The target was the mitochondrial pentatricopeptide repeat-containing protein At3g56030 from Arabidopsis thaliana.

Target sequence: STVNPNPTASPGRRTCVEFDNLIFKAGSSGDFEAVRRLLNSRVVNACFNTTATFKFLTNTDSYSSSLEDLRRILPQTDAGYTRKHSYETLIARLCKLGRIDDALVLINDMAIGEFGLSTCVFHPILNTLTKKNRIEEAWRVVELMRSHAIPVDVTSYNYFLTSHCYDGDVAEASRVLRKMEEEEEGVMSPDTRTYDALVLGACKSGRVEAAMAILRRMEEEGLSVLYATHAHVIGEMVESGYYALSVEFVMAYAGKDKRLDEENLGSLASKLIKRKRFKEAKMVLKEMSVRGLRMGDALREFHEKNVLQS

Starting minibinder: SRRYLELDILFLILFARELIEYAREALDRGDYETARKLLDEAIELLKLALEYAKELGNEELIREIEKLLEEVEKLRQEIEEKISKE

In silico complex, binder last:
Amino acid sequence: STVNPNPTASPGRRTCVEFDNLIFKAGSSGDFEAVRRLLNSRVVNACFNTTATFKFLTNTDSYSSSLEDLRRILPQTDAGYTRKHSYETLIARLCKLGRIDDALVLINDMAIGEFGLSTCVFHPILNTLTKKNRIEEAWRVVELMRSHAIPVDVTSYNYFLTSHCYDGDVAEASRVLRKMEEEEEGVMSPDTRTYDALVLGACKSGRVEAAMAILRRMEEEGLSVLYATHAHVIGEMVESGYYALSVEFVMAYAGKDKRLDEENLGSLASKLIKRKRFKEAKMVLKEMSVRGLRMGDALREFHEKNVLQS
Amino acid sequence: SRRYLELDILFLILFARELIEYAREALDRGDYETARKLLDEAIELLKLALEYAKELGNEELIREIEKLLEEVEKLRQEIEEKISKE
């Protein structure tokens, strides 16, 4: 019998969860003929790839399942966009497992097959390599992209930039920015992730003033500041013991985006309470109350006990 | 638009200013080798920023960077004077 996770699906058909479970079982047991059949039949039921599709592939259990068997059956599964997406999903899974050489084999399969390549299939490979500080290998992947006439986009460069900024390697981060200027022919501007990487670098080195200058520039460019970027700054200020400055920071940016204010002040208050910085936490909560900002249950309870009672 | 170049110059100047600040702190505590190393690094960043500012044609940035380089030279002279007295 089937359980229907899709409210528009006909009764009695397999659910997408059931397909995922069956694919997992078949792949785990090495039954790739069953995997092929399930992948082909799930589309009739409007079930497509998810992060679970190739979850049966692991570094310990899946070695007997052989990537070669998957490579053999994938050209026989799905068609068009769906088949392309299966390759992309598998590449992302292999990157998650740290199997970069295997991911590159699939890149080659796509390159000589019907799909061609696009920049986005390289993103998980670049992300994984840069996060693991395998920078020379990541640049070799960029060279591979160029050999296929695949444009290197801002997202791709941002992975390198983030890695160098995280390591505090200002000179290398500068070299990436220079490459972005030269190789993009000035077509694409720095995006929110570009600024986020630079703010991260400033925060990791405890340079709050630099982080604020970069955020100011981001605003001057008309870019929407990511909640994650503010979270980087707030988190690093608290970690570095700059409690009074962290309060000044959230106050300096308050007043223009109520949801951002709720996130920034709420997050800061929670971090300050955790660090037993009750004086600063009370200041932040009082300001949240004055501005009519929503508090979570824990913050509201703390505020009622410690701020309103006074 | 030369937005990446402008961002790069900003980034280099900001970090150079912080290196100069740390060098002053090292000098104040008598750690002349650390101060010298930090200033050498700041000079590297500022020279690169100057190269880019000249490429951009931005006279205000050029003057700002040249002023910072002058400040670094004064600090280097101070370090050399303190070393010679020891």
């Amino acid at each position: 019998s089937t359980v229907n996770p899709n409210p528009t699906a006909s009764p009695g058909r397999r659910t997408c969860v059931e397909f995922d479970n069956l694919i997992f079982k078949a792949g785990s047991s090495g039954d790739f003929e069953a995997v092929r059949r399930l992948l082909n039949s799930r589309v009739v039921n409007a079930c497509f790839n998810t992060t679970a599709t190739f979850k049966f592939l692991t570094n310990t259990d899946s070695y007997s399942s052989s990537l070669e068997d998957l490579r053999r059956i994938l050209p026989q599964t799905d068609a068009g966009y769906t088949r392309k997406h299966s390759y992309e999903t598998l590449i992302a899974r292999l990157c998650k497992l740290g199997r970069i050489d295997d991911a590159l084999v699939l890149i080659n399969d796509m390159a000589i097959g019907e799909f061609g390549l696009s920049t986005c299939v390289f993103h998980p490979i670049l992300n994984t390599l840069t996060k693991k500080n395998r920078i020379e290998e990541a640049w070799r992947v960029v060279e591979l992209m160029r050999s296929h006439a695949i444009p290197v986009d801002v997202t791709s460069y941002n992975y390198f930039l983030t890695s160098h900024c995280y390591d505090g390697d200002v000179a290398e981060a500068s070299r990436v920015l220079r490459k972005m200027e030269e190789e993009e022919e000035g077509v694409m501007s720095p995006d929110t992730r570009t600024y986020d990487a630079l703010v991260l670098g400033a925060c990791k080195s405890g340079r709050v003033e630099a982080a604020m200058a970069i955020l100011r520039r981001m605003e001057e460019e008309g870019l929407s500041v990511l909640y994650a970027t503010h979270a980087h700054v707030i988190g690093e200020m608290v970690e570095s013991g700059y409690y009074a400055l962290s309060v000044e920071f959230v106050m300096a940016y308050a007043g223009k985006d109520k949801r951002l204010d709720e996130e920034n002040l709420g997050s800061l208050a929670s971090k300050l309470i955790k660090r037993k910085r009750f004086k600063e936490a009370k200041m932040v909560l009082k300001e949240m109350s004055v501005r009519g900002l929503r508090m979570g249950d824990a913050l509201r309870e703390f505020h009622e006990k410690n701020v309103l009672q006074s | 638009s030369r937005r990446y170049l402008e961002l790069d110059i900003l980034f280099l100047i900001l970090f150079a200013r912080e290196l100069i600040e740390y060098a002053r702190e090292a000098l104040d505590r008598g750690d002349y080798e650390t101060a010298r190393k930090l200033l050498d690094e700041a000079i590297e960043l500022l020279k690169l920023a100057l190269e880019y500012a000249k490429e951009l044609g931005n006279e205000e940035l050029i003057r700002e960077i040249e002023k910072l380089l002058e400040e670094v030279e004064k600090l280097r002279q101070e370090i050399e004077e303190k070393i010679s007295k020891e």

Every structure and binding outcome here was computed, not measured, so take each as a prediction.

We began with two replacements in the binder's first helix: aspartate in place of Tyr4 and glutamine in place of Phe15. Tyr4 had rested against the target's Met180, Glu181 and the loop from Met188 to Pro190, and Phe15 against its Val170, Ala202 and Arg207. When the pair entered the starting design, our initial baseline, predicted binding weakened sharply. No reliable bound arrangement emerged. Trading two aromatic rings for polar groups probably cost nonpolar packing, though neither change could be blamed alone.

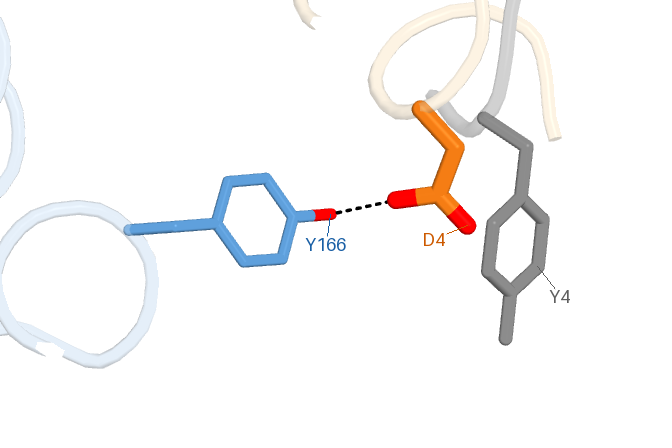
Aspartate in place of Tyr4 near target Tyr166, with the old binder overlaid on the new pose (old side chain gray, new orange, target residues blue). These views use one predicted model apiece and draw its polar contacts as dashes; the text follows the consensus of the predictions, so the two can differ.

The next variant had alanine in place of Glu6 and lysine in place of Asp8. Glu6 had formed a salt bridge with target Arg217, while Asp8 had hydrogen-bonded to target Ser174 and touched Leu177. Against the baseline, the computed outcome was negative for binding. The binder's placement became uncertain. The missing salt bridge may have mattered, or the positive charge introduced near target Arg178.

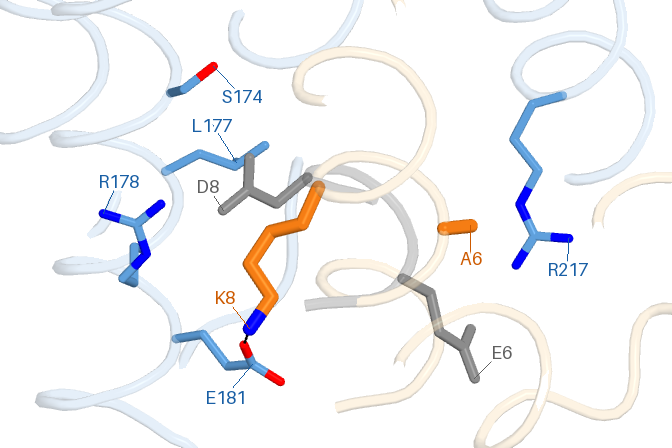
Lysine in place of Asp8 and alanine in place of Glu6, with target Ser174, Arg178 and Arg217.

Then came aspartate in place of Leu5, which had touched target Glu181, and tryptophan in place of Phe15, beside target Val170, Ala202 and Arg207. The predicted verdict was strongly detrimental. There was no trustworthy complex to inspect, but an acid beside Glu181 could have been repelled, and the larger ring could have crowded its site.

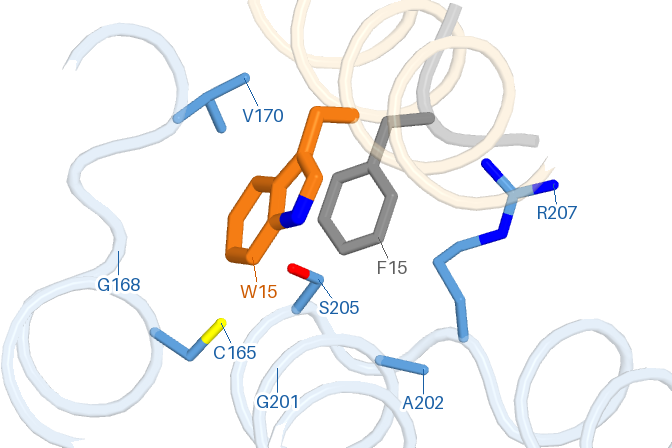
Tryptophan in place of Phe15, with target Val170, Ala202 and Arg207.

Another variant put methionine in place of both Leu10, which had leaned on target Arg217, and Phe15, with its contacts to target Val170, Ala202 and Arg207. In the prediction it performed better than the baseline, and both replacements were carried forward. Met10 kept Arg217 and also reached target Ile214, while Met15 retained the ring's partners. Flexible nonpolar chains may have fitted these surfaces more easily, although their separate contributions were unresolved.

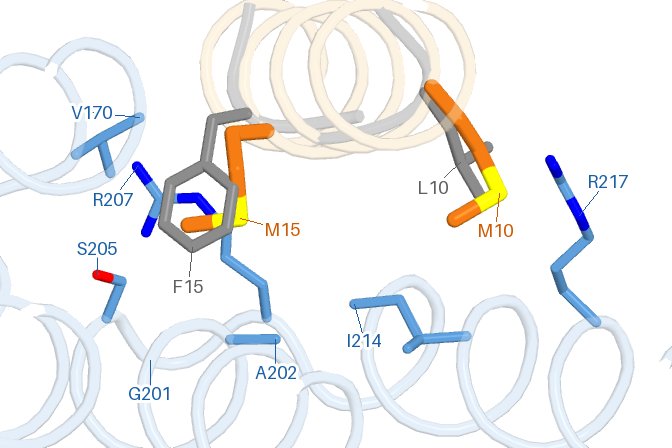
Methionine in place of Phe15 and Leu10, with target Val170, Ala202, Arg207, Ile214 and Arg217.

Next we had tryptophan in place of Leu7, together with leucine back in place of Met10. Leu7 had nestled among the target's Pro190, Tyr195 and Leu198, and Met10 against its Ile214 and Arg217. The pair greatly weakened predicted affinity relative to the new baseline. The model could not place the binder convincingly. Since leucine at position 10 had been workable in the starting design, the bulky tryptophan was the likelier cause.

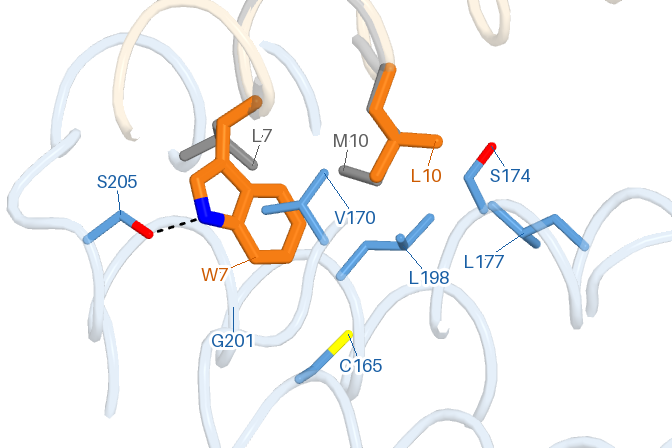
Tryptophan in place of Leu7 and leucine in place of Met10, with the old binder overlaid on the new pose near target Val170, Leu177 and Leu198.

Further along the helix came valine in place of Glu18, which had lain against target Arg207, close to the like charge of Glu209. In this binder, valine was predicted to reduce binding severely. No dependable pose resulted. Removing the charge was evidently not enough; perhaps a short, branched, nonpolar side chain suited this polar spot poorly.

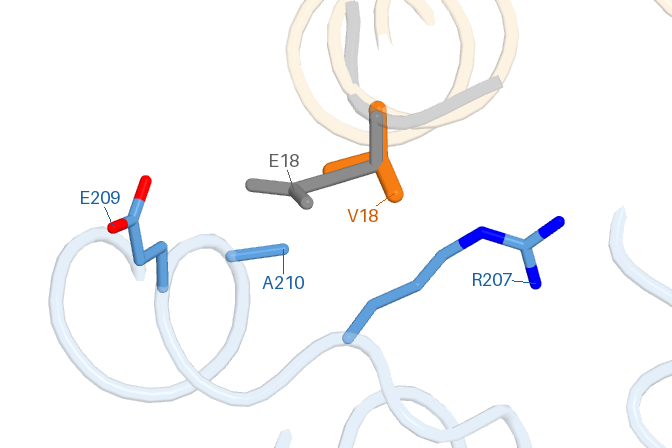
Valine in place of Glu18, with target Arg207, Glu209 and Ala210.

At the same site, beside target Arg207 and Glu209, we then had glutamine in place of Glu18. When it was introduced, modelled binding improved greatly, and this became the baseline. Gln18 touched both residues and hydrogen-bonded to the target backbone at Glu209 and Ala210. Target Arg207 also gained a backbone hydrogen bond with binder Met15 and a salt bridge with binder Glu41, although binder Glu6 lost its own bridge. The likely explanation was that glutamine kept glutamate's reach, shed the repulsion and added a hydrogen-bond donor.

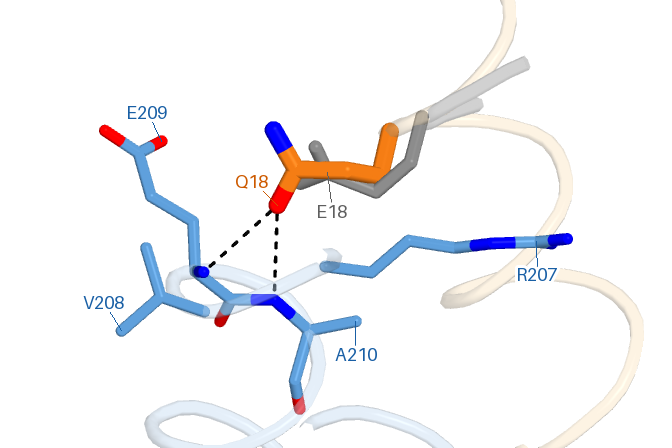
Glutamine in place of Glu18, with target Arg207, Val208, Glu209 and Ala210.

On the binder's second helix, glutamine went in place of Leu48, which had only grazed target Ser174. The computed comparison with the baseline came out essentially flat, so leucine stayed. Gln48 made a hydrogen bond to Ser174, while binder Leu45 lost contact with target Val170. The gain and loss may have cancelled.

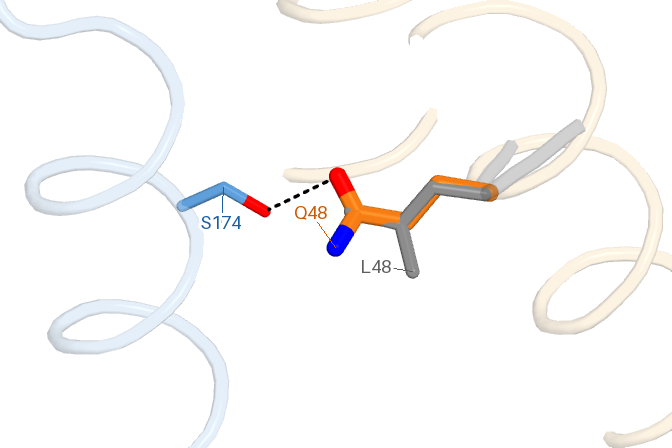
Glutamine in place of Leu48, with target Ser174.

Back on the first helix, methionine went in place of Leu7, amid the target's Pro190, Tyr195 and Leu198. The prediction judged this highly detrimental, and the baseline stood. With the bound geometry uncertain, contacts could not explain why. Taken with the tryptophan variant, it suggested that this site needed leucine's compact, branched shape as well as its nonpolar character.

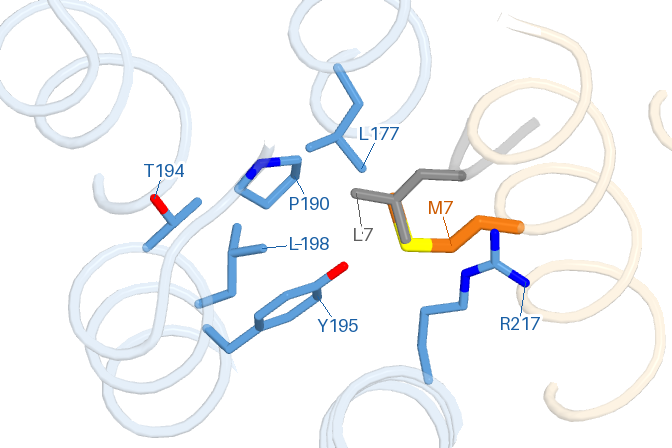
Methionine in place of Leu7, with target Pro190, Tyr195 and Leu198.

Then we had isoleucine in place of Asp8, the residue that had touched target Leu177 and hydrogen-bonded to Ser174. This variant was predicted to perform on par with the baseline and was not kept. Ile8 met target Leu177 and Arg178 but left Ser174, and the binder's Met10, Leu45 and Tyr52 each gave up packing. Those losses plausibly offset any benefit from a nonpolar side chain.

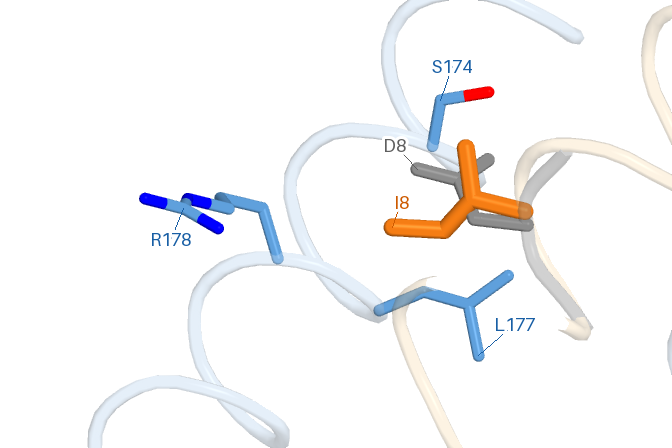
Isoleucine in place of Asp8, with target Ser174, Leu177 and Arg178.

What about leucine in place of Asp8, facing the same target Ser174 and Leu177? It improved predicted affinity and joined the baseline. Leu8 lay against Ser174, Leu177 and Arg178 together, and elsewhere only binder Leu45 lost its contact. Leucine, branching farther from the backbone than isoleucine, probably suited both the helix and this patch better.

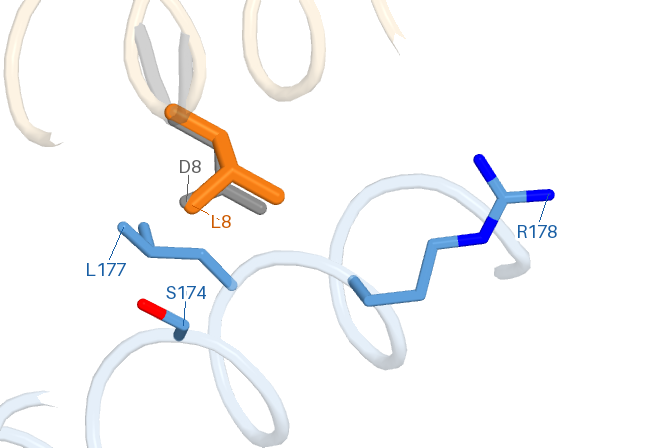
Leucine in place of Asp8, with target Ser174, Leu177 and Arg178.

Next was glycine in place of Tyr4, which had covered target Met180, Glu181 and the nearby loop, with hydrogen bonds to Glu181 and Ser189. In this binder, glycine hardly altered expected binding, and tyrosine was retained. Gly4 merely brushed target Glu181 and Pro190, but binder Ser1 formed new hydrogen bonds with target Glu181 and Met188, possibly compensating. So the earlier loss with Asp4 and Gln15 probably involved more than the missing tyrosine ring.

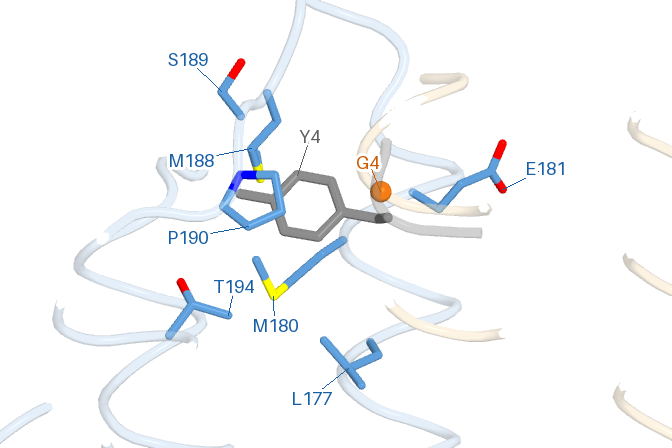
Glycine in place of Tyr4, with target Met180, Glu181, Met188, Ser189 and Pro190.

Another variant carried tryptophan in place of Leu8, which had spanned target Ser174, Leu177 and Arg178. When it entered the baseline, computed binding fell steeply, and it was dropped. Trp8 touched target Ala173, Leu177 and Leu198 and hydrogen-bonded to Ser174. However, binder Arg2 and Arg3 lost their salt bridges, and binder Phe11 came off target Val170. The large ring seemed to have gained its contacts by displacing its neighbors.

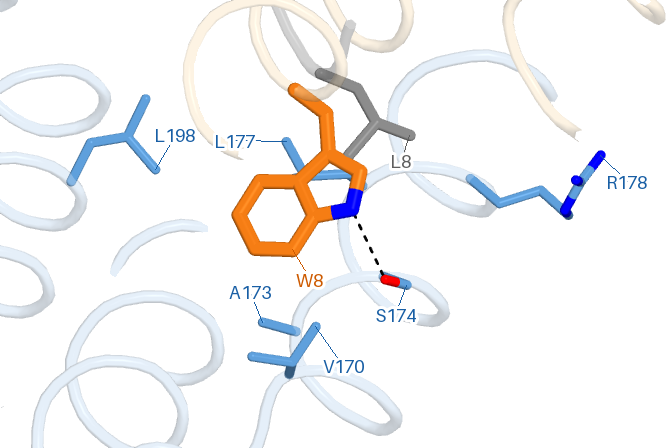
Tryptophan in place of Leu8, with target Ala173, Ser174, Leu177 and Leu198.

We also had phenylalanine in place of Met15, with lysine in place of Tyr52. Met15 had contacted target Ala202 and Arg207, and Tyr52 had rested on target Arg178. In the model, this variant performed far worse than the baseline. Phe15 sat against target Val170, Gly201, Ala202 and Ser205 without engaging Arg207. Lys52 formed a salt bridge with target Glu181, which lost bonds to binder Arg2, Tyr4 and Leu5. Either rearrangement could have been responsible.

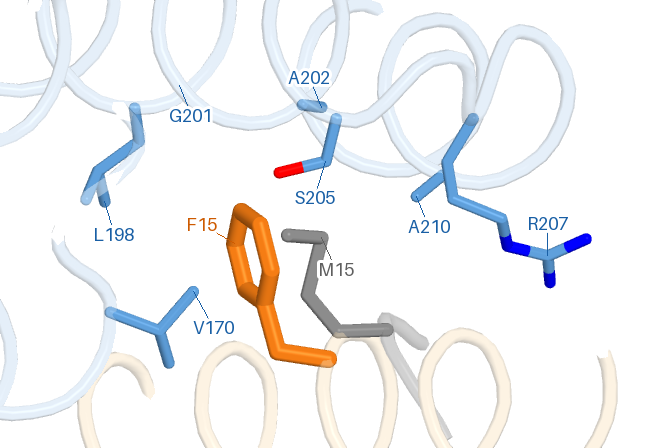
Phenylalanine in place of Met15, with target Val170, Gly201, Ala202, Ser205 and Arg207.

The best design overall therefore carried Leu8, Met10, Met15 and Gln18. It had a confidently modelled interface and was predicted to bind far better than the start.

Final sequence: SRRYLELLIMFLILMARQLIEYAREALDRGDYETARKLLDEAIELLKLALEYAKELGNEELIREIEKLLEEVEKLRQEIEEKISKE

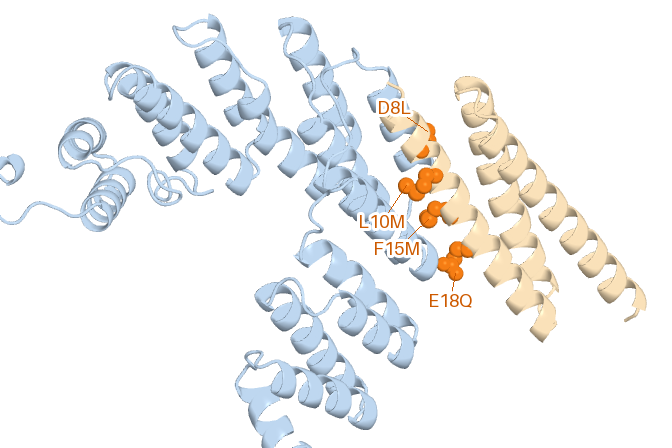
The whole final complex, with the target pale blue, the binder pale orange and side chains that differ from the start as orange spheres.

So what did this target want from a binder? The predictions favored a first helix with a closely fitted nonpolar face. That meant leucine at binder position 7 against the target's Pro190, Tyr195 and Leu198, and leucine at position 8 across its Ser174, Leu177 and Arg178. Methionines at 10 and 15, favored as a pair, met target Arg217 and the patch around Ala202. Binder Phe11 and Leu14 completed the face but were never varied. The clearest single gain came from glutamine at 18, a neutral donor long enough to reach the target backbone at Glu209 and Ala210.

The predictions disfavored methionine at binder position 7, tryptophan at 8, and valine or an acid at 18. Tryptophan at 7 or 15, glutamine at 15, aspartate at 4 or 5, and lysine at 8 or 52 also looked worth avoiding, though each appeared only alongside another replacement. Positions 4 and 48 each tolerated a substantial change, a reminder that a contact in a model did not always matter to predicted binding.